Bacterial cytidine deaminase is an enzyme of pyrimidine salvage that converts cytidine to uridine. The site considered here combines its N-terminal strand, several loops with an adjoining strand, and an aromatic-rich helical segment near its C-terminus. The binder is a nanobody, and residues are numbered sequentially along each chain, not by an antibody scheme. All structures and outcomes are computed, and none has been measured by experiment.

The target sequence is: MKKEFTFSYEHHSSKEELSAAQQKAVSASEEALTKAYAPYSKFKVGAALLLEDNTIILGSNQENKAYPSGLCAERVALFSYGAQKSEHKIKTLAICGDGDLLKDGDIFSPCGGCRQAMAEYTDIQGEPFEIIIKNGDGSFMIFDGIHQLLPFIFGSK

The starting nanobody is: QVQLQESGGGLVQTGGSLRLSCKASGRTYRIYAMAWSRQAPGKQREFVASITRKDGITYYSGSVKGRFTVSRDNAKETVYLQMNDLKPEDSAVYYCAASYRIPIPGGSIIRPYWGRGTQVTVSS

Predicted complex (target, then binder):
């Protein structure tokens, strides 16, 4: 069965083209990369939640020899937010990746588990939060919510 | 690697129709999805439409939904863009893309391969 969806996103060539709040979230996600524990894959992911009160909650992937005991950056951030019982909603989730597999022109796409966690926290707060993904060439894709993430995303050439 | 050959561009009057084709060759079995984007002079390339390989799920930008239809012929490894009710703002170079998906911990890398583009010009 074929399904048809309307899709929109923003594309920005550099961090300077983003709003001040978006830049804060993106810069925090890049800082979170340095805190990743990824000795097995060598692929690091940083995530940052920007809340309504402009506070930041960081996440970075934490790998484990027993792979099921590891956790992705997005879920580290989201579950930390859940555990803190903040009264402020999430405005933005910024995500970036770093590793030899990520080439110029590539787009990072969160896994199914992370997408499900994003959907859960959307439902909990009753409204979507913005998602920012840094591409391999340093450009950014901005989505209005988890419902806008596609398995196939275009950016600049 | 995959190679993409676009065709079907040209000059058309407002309200007219065109059908673009994009034939994929080479390592086509690795294609995850195919898409159309467009770029007008002085503007950023923008997404137009896409279709997934397995399920045939289609996505459209708001500016073209209801006027444009993306489809594919798996036997020919070809994707089409039927453009109806064309407007001057639809004038652009239209690019075909095919993407591979490369699994990584915590997600995937989506790697696009682009065609050379075909010009569409809508006259008033």
């Amino acid at each position: 069965m074929k399904k048809e969806f309307t899709f929109s996103y923003e594309h920005h060539s550099s961090k300077e083209e983003l709003s001040a709040a978006q830049q804060k979230a993106v810069s925090a996600s890049e800082e979170a990369l340095t805190k990743a524990y990824a000795p097995y894959s060598k692929f690091k992911v940083g995530a940052a939640l920007l809340l309504e009160d402009n506070t930041i909650i960081l996440g970075s992937n934490q790998e484990n020899k027993a792979y099921p005991s590891g956790l992705c950056a997005e879920r580290v951030a989201l579950f930390s937010y859940g555990a803190q019982k903040s009264e402020h909603k999430i405005k933005t989730l910024a995500i970036c990746g770093d590793g030899d597999l990520l080439k110029d022109g590539d787009i990072f796409s969160p896994c199914g588990g992370c997408r499900q966690a994003m959907a859960e926290y959307t439902d909990i707060q009753g409204e979507p939060f913005e998602i920012i993904i840094k591409n391999g060439d340093g450009s950014f894709m901005i989505f209005d919510g988890i419902h806008q993430l596609l398995p196939f995303i275009f950016g600049s050439k | 690697q995959v190679q993409l050959q676009e065709s079907g561009g040209g000059l058309v009057q407002t309200g007219g129709s065109l059908r673009l084709s994009c034939k994929a060759s080479g390592r086509t079995y690795r294609i995850y999805a195919m898409a159309w984007s467009r770029q007008a002079p002085g503007k950023q390339r923008e997404f137009v439409a896409s279709i997934t390989r397995k399920d045939g799920i289609t996505y459209y930008s708001g500016s073209v939904k209801g006027r444009f239809t993306v489809s594919r012929d798996n036997a020919k490894e070809t994707v089409y863009l039927q453009m109806n009710d064309l407007k001057p703002e639809d004038s652009a170079v239209y690019y075909c893309a095919a993407s591979y998906r490369i699994p990584i911990p915590g997600g995937s890398i989506i790697r696009p391969y682009w065609g050379r583009g075909t010009q569409v010009t809508v006259s008033s």

At the start, binder T58 in CDR2 and Y60 in the framework form backbone hydrogen bonds along the target strand from K3 to F7. CDR3 pairs with the backbone of target I107, S109 and C111, and binder R111 forms a salt bridge with target D106. Each trial is compared with the best design so far, called the reference.

The first trial, T52->N/G56->D/S108->A, is predicted to be a neutral change, and the starting design remains the reference. Both CDR2 positions make little or no contact before or after. In CDR3, alanine keeps the hydrogen bond to target S109, a backbone interaction that needs no serine hydroxyl.

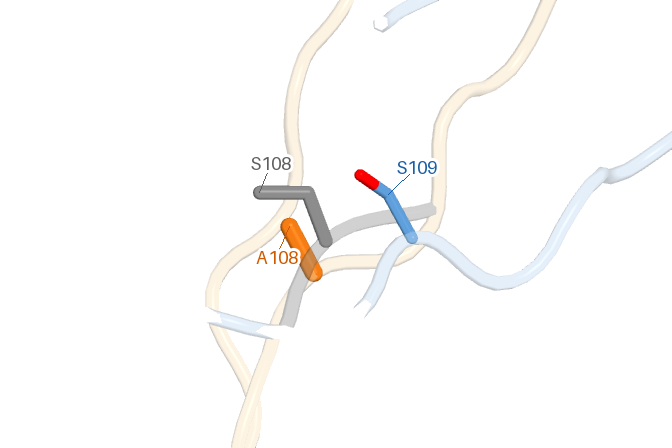
S108->A beside target S109, with the old side chain in gray, the new one in orange and the target in blue. Only one of the repeated predictions is pictured each time, with dashes for its possible hydrogen bonds; the description keeps to bonds found in a majority of the models.

Once S99->V/P105->Q/G106->L is in CDR3, predicted affinity is about unchanged, and the reference stays. Binder V99 meets target F154, while Q105 leaves target S41 for E63, Y67 and the N64 backbone. Binder L106 trades glycine's backbone bond to target C111 for contact with G70, L71 and C72. The gains and losses may simply cancel.

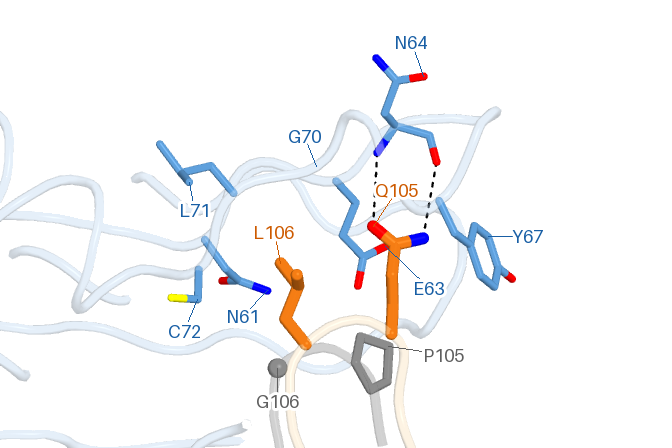
G106->L and P105->Q with target N61, E63, N64, Y67 and G70 to C72.

The binder bearing S99->V/G106->P is predicted to engage the target more tightly and becomes the reference. Proline has no amide hydrogen and loses the bond to target C111, but its ring settles against target F43, V45 and F108. A compact, nonpolar residue that also stiffens the loop plausibly suits this patch. Binder V99 makes no steady contact in this model, although its share of the gain cannot be separated.

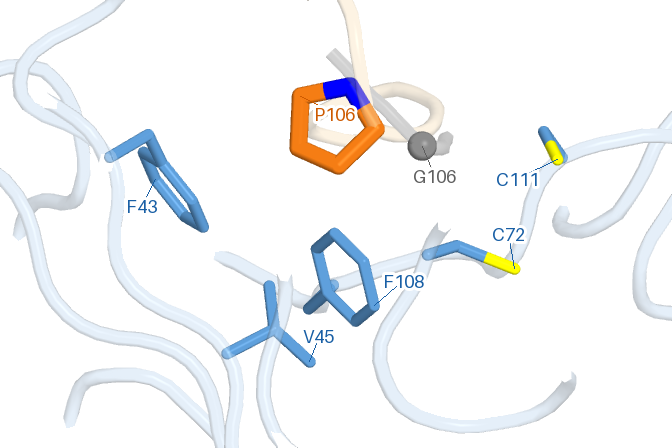
G106->P with target F43, V45, C72, F108 and C111.

The R101->N/P106->F variant is predicted to bind less tightly and is set aside. CDR3 position 101 goes from no steady contact to grazing target F154. Binder F106 leaves the patch that proline occupied for target N61, E63 and G70 to C72, perhaps because its ring is too large for the original space. Binder F47 also loses target F152.

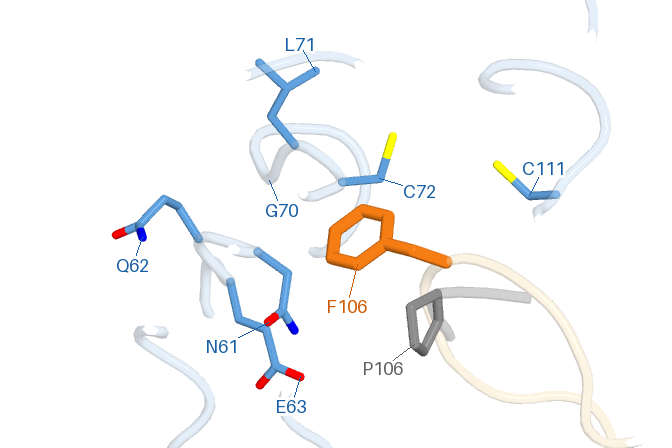
P106->F with target N61 to E63, G70 to C72 and C111.

P103->E/P112->F is a predicted improvement and is carried forward. CDR3 position 103 has no steady contact as either residue. At 112, proline only brushed target G105, whereas phenylalanine lies against target I107. This added hydrophobic contact is the likelier explanation, though the replacements are not tested separately.

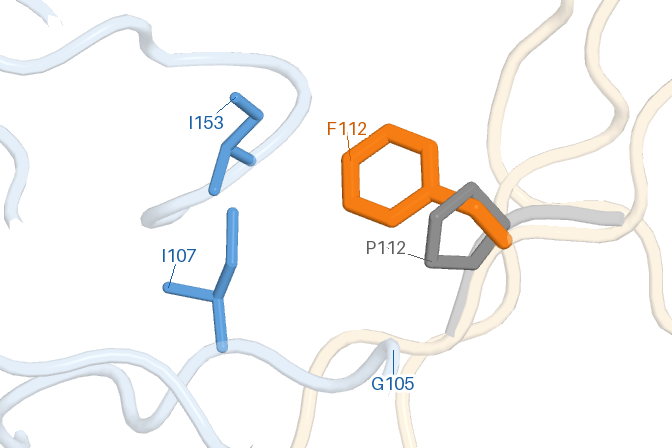
P112->F with target G105, I107 and I153.

With A33->F/S50->D/P106->V, predicted affinity is lower, so the reference is retained. Binder V106 keeps proline's partners and adds target N61. In CDR1, F33 extends from target F152 to P151, while D50 in CDR2 shifts from F152 to P151, and binder I110 loses target I153. Crowding or an unpaired charge against this nonpolar surface could be responsible.

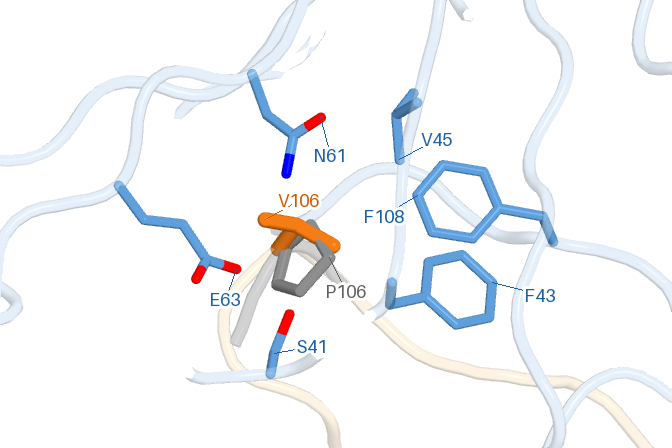
P106->V with target S41, F43, V45, N61, E63 and F108.

The binder bearing V99->S/P106->G/F112->P, which restores the starting residues at these positions, is predicted to hold the target less tightly and is not kept. Glycine regains the bond to target C111 but gives up F43, V45 and F108. Position 99 loses target F152, which valine touches in the current reference, and position 112 loses target I107. Together, these nonpolar contacts appear to outweigh the recovered hydrogen bond.

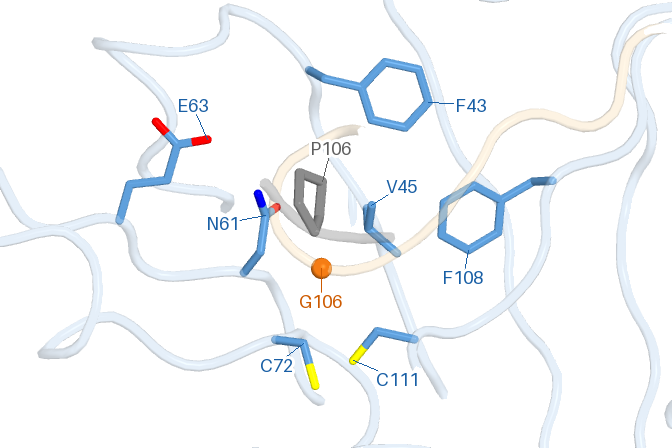
P106->G with target F43, V45, N61, E63, C72, F108 and C111.

The Y59->E/P106->V variant is predicted to bind about as tightly as the reference, which stays in place. In CDR2, glutamate retains target P151 but loses tyrosine's contacts with F5 and F7. Binder V106 again covers target F43, V45 and F108, and adds N61 and C72. Valine thus seems acceptable here, which points to positions 33 and 50 for the earlier decline, although it could also be offsetting a cost at 59.

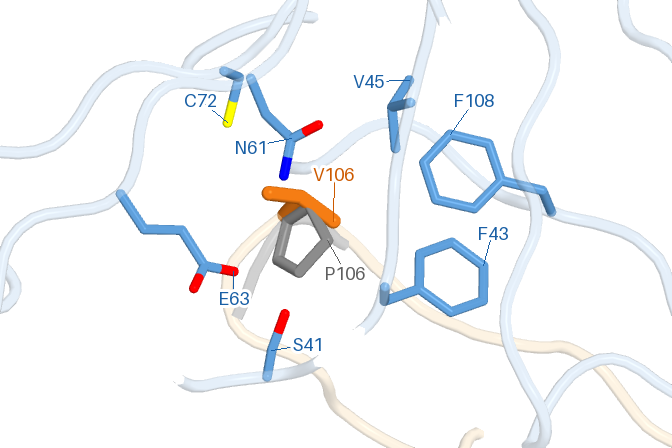
P106->V with target S41, F43, V45, N61, E63, C72 and F108.

Y32->R/Y59->N/F112->L is predicted to be a large setback and is discarded. In CDR1, R32 loses tyrosine's contact with target F152. Binder N59 only skims target F5 to F7, and L112 no longer holds target I107. Removing aromatic rings from separate parts of the interface at once probably compounds the damage.

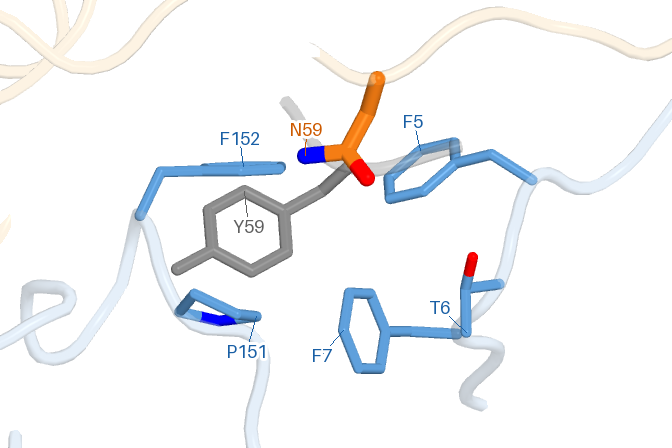
Y59->N with target F5, T6, F7, P151 and F152.

Once P106->A/I109->Y/R111->K is introduced into CDR3, predicted affinity is far lower, and the reference stands. The variant has no reliable modelled pose, so only the old contacts can be read. Binder I109 lies against target L101, L102 and D106, where tyrosine may be too bulky. Binder R111 bonds to both target D106 and the L101 backbone, an arrangement that lysine may not reproduce despite its charge. Alanine also offers less surface than proline.

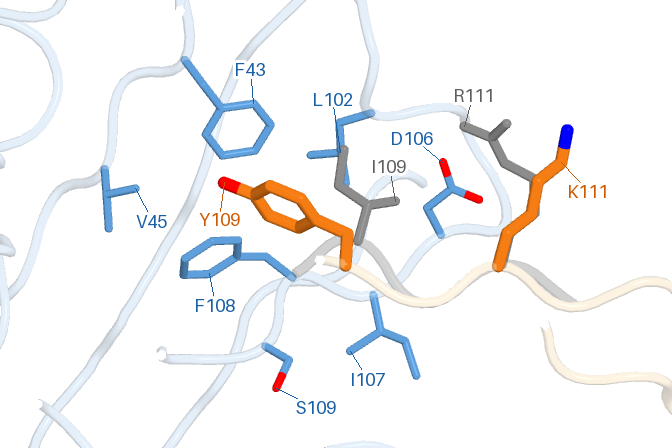
I109->Y and R111->K, with the variant laid onto the earlier design's pose, near target F43, V45, L102 and D106 to S109.

The binder bearing A33->L/P106->Y/F112->T is predicted to engage the target less tightly and is dropped. Like phenylalanine before it, Y106 abandons proline's patch, here for target E63, Y67 and G70 to C72. Binder L33 loses alanine's contact with target F152, and the small, polar T112 loses target I107. Any of these losses could contribute.

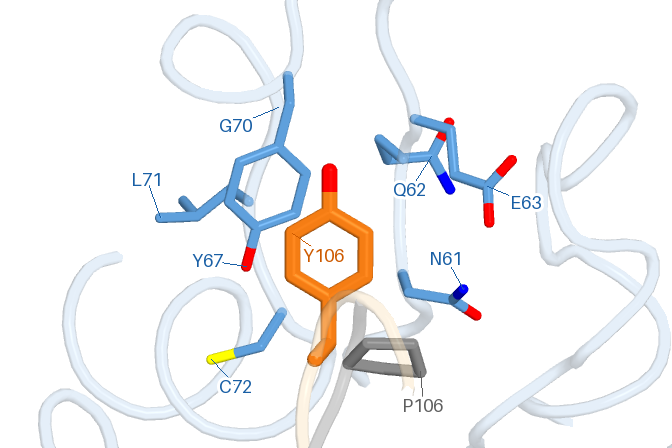
P106->Y with target N61 to E63, Y67 and G70 to C72.

The G107->L/S108->L/R111->K variant is predicted to bind far less tightly and is not adopted. It cannot be placed on the target with confidence. In the reference, binder G107 skims target F108 to C111 and binder S108 pairs with the S109 backbone, so leucines may obstruct this close approach. R111->K is common to both variants that lack a reliable pose, which makes it suspect without establishing it as the cause.

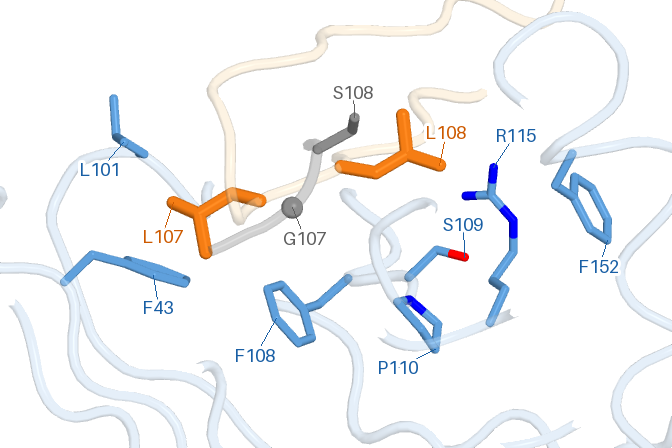
S108->L and G107->L with target F43, L101, F108 to P110, R115 and F152.

T52->N/G56->D/I104->F is a predicted improvement and supplies the new reference. In CDR3, F104 keeps isoleucine's contacts with target F43 and F108 and extends to L101, as a broader hydrophobic side chain might. Binder N52 and D56 merely brush target F152 and K2, and their earlier appearance in a neutral trial suggests, without proving, that F104 matters most. Binder R101 also gains a hydrogen bond to the backbone of target I153, while P106 exchanges target V45 for S41.

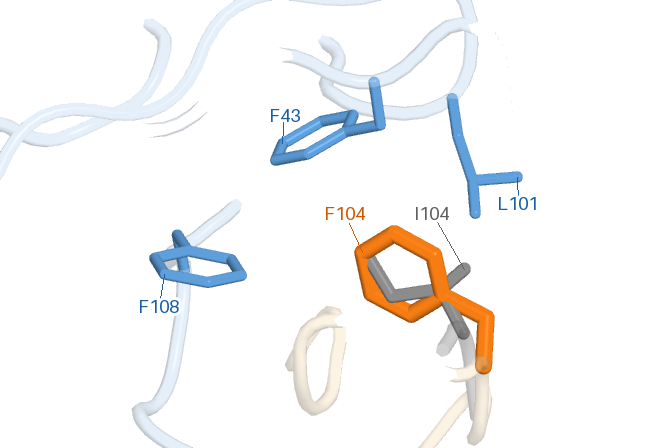
I104->F with target F43, L101 and F108.

With Y32->E/Y59->K, predicted affinity is lower, and the reference is unchanged. Binder K59 preserves tyrosine's contacts with target F5, F7 and P151 and adds a hydrogen bond to the P151 backbone. Binder E32, however, leaves target F152, as do binder F47, S50 and V99. The loss of this cluster seems the more probable cause, and new contacts with target F154 apparently do not compensate.

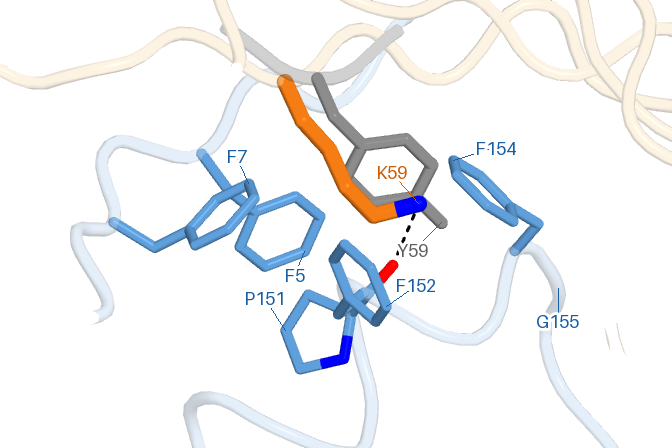
Y59->K with target F5, F7, P151, F152, F154 and G155.

The binder bearing T58->L/F104->L is predicted to engage the target about as tightly as the reference and does not displace it. Binder L58 loses the backbone bonds to target K3 and F5, and L104 retains only target F43. New contacts from binder A35, F47 and Y59 to target F152, I153 and L150 may compensate, but the contacts do not clearly explain why so little changes.

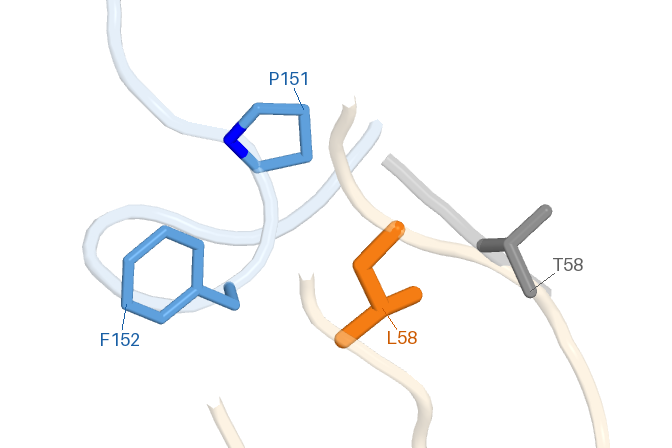
T58->L, with the old binder laid onto the new pose, near target P151 and F152.

The F104->R/P106->F variant is predicted to bind less tightly and is set aside. Charged R104 makes no steady contact where phenylalanine met target F43, L101 and F108. Binder F106 once more moves to target E63 and G70 to C72. Neither position now covers target F43 or F108, which plausibly accounts for the decline.

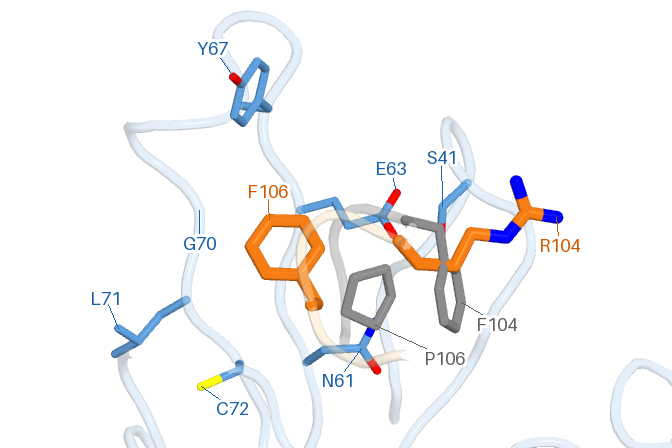
P106->F and F104->R with target S41, N61, E63, Y67 and G70 to C72.

D56->G/R101->Q/P106->S is a predicted setback and is not carried forward. Position 56 loses only a marginal contact with target K2. Binder Q101 removes a positive charge near target R115 but also loses the hydrogen bond to the I153 backbone. Binder S106 bonds to target N61 instead of resting on S41, F43 and F108, so a polar contact may be a poor exchange for nonpolar packing here.

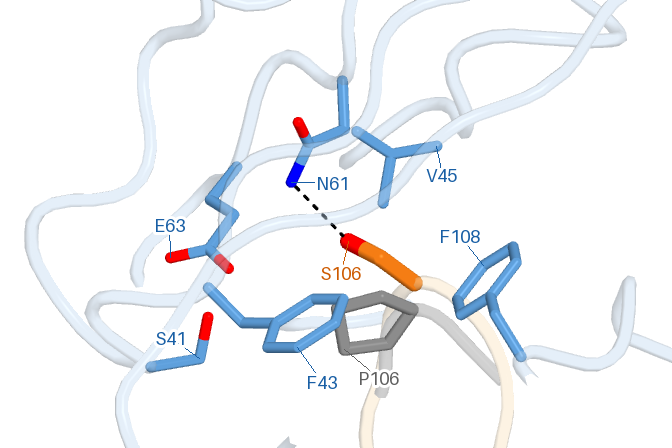
P106->S with target S41, F43, V45, N61, E63 and F108.

The best design overall is the reference from the thirteenth trial, which carries T52->N/G56->D/S99->V/P103->E/I104->F/G106->P/P112->F. It is predicted to bind far better than the starting nanobody, with moderate confidence in the modelled interface.

Its sequence is: QVQLQESGGGLVQTGGSLRLSCKASGRTYRIYAMAWSRQAPGKQREFVASINRKDDITYYSGSVKGRFTVSRDNAKETVYLQMNDLKPEDSAVYYCAAVYRIEFPPGSIIRFYWGRGTQVTVSS

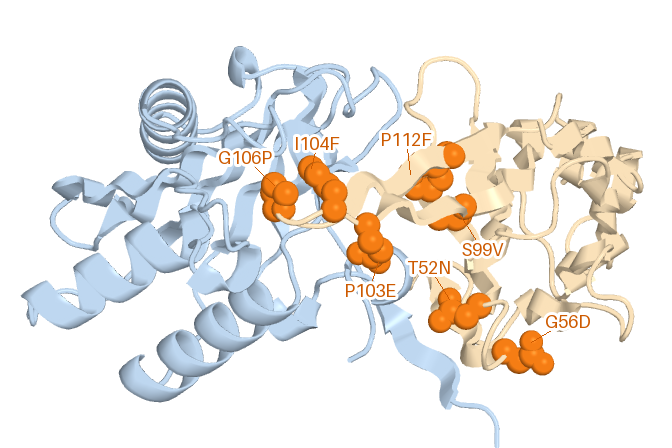
The final complex, with the target in pale blue, the binder in pale orange and the side chains that differ from the start as orange spheres.

For this target, the predictions favor hydrophobic CDR3 side chains arranged around a closely paired backbone. Target F43 and F108 are best met by a compact nonpolar residue at binder 106, proline or possibly valine, and a hydrophobic one at 104, where phenylalanine also reaches target L101. Phenylalanine at binder 112 covers target I107, while binder Y32, F47, S50 and V99 surround target F152. The favored designs also keep small residues at binder 107 and 108, isoleucines at 109 and 110, and the R111 salt bridge to target D106. Binder residues 58 to 60 run along the target's N-terminal strand, although 58 and 59 tolerate some change.

The predictions disfavor variants with an aromatic ring or serine at binder 106, a charge at 32, 50 or 104, bulk at 33 or 107 to 109, lysine at 111, or a smaller residue at 112. Because every trial combines replacements, these preferences are inferences, firmest where the same pattern recurs, as it does at binder 106 and 112.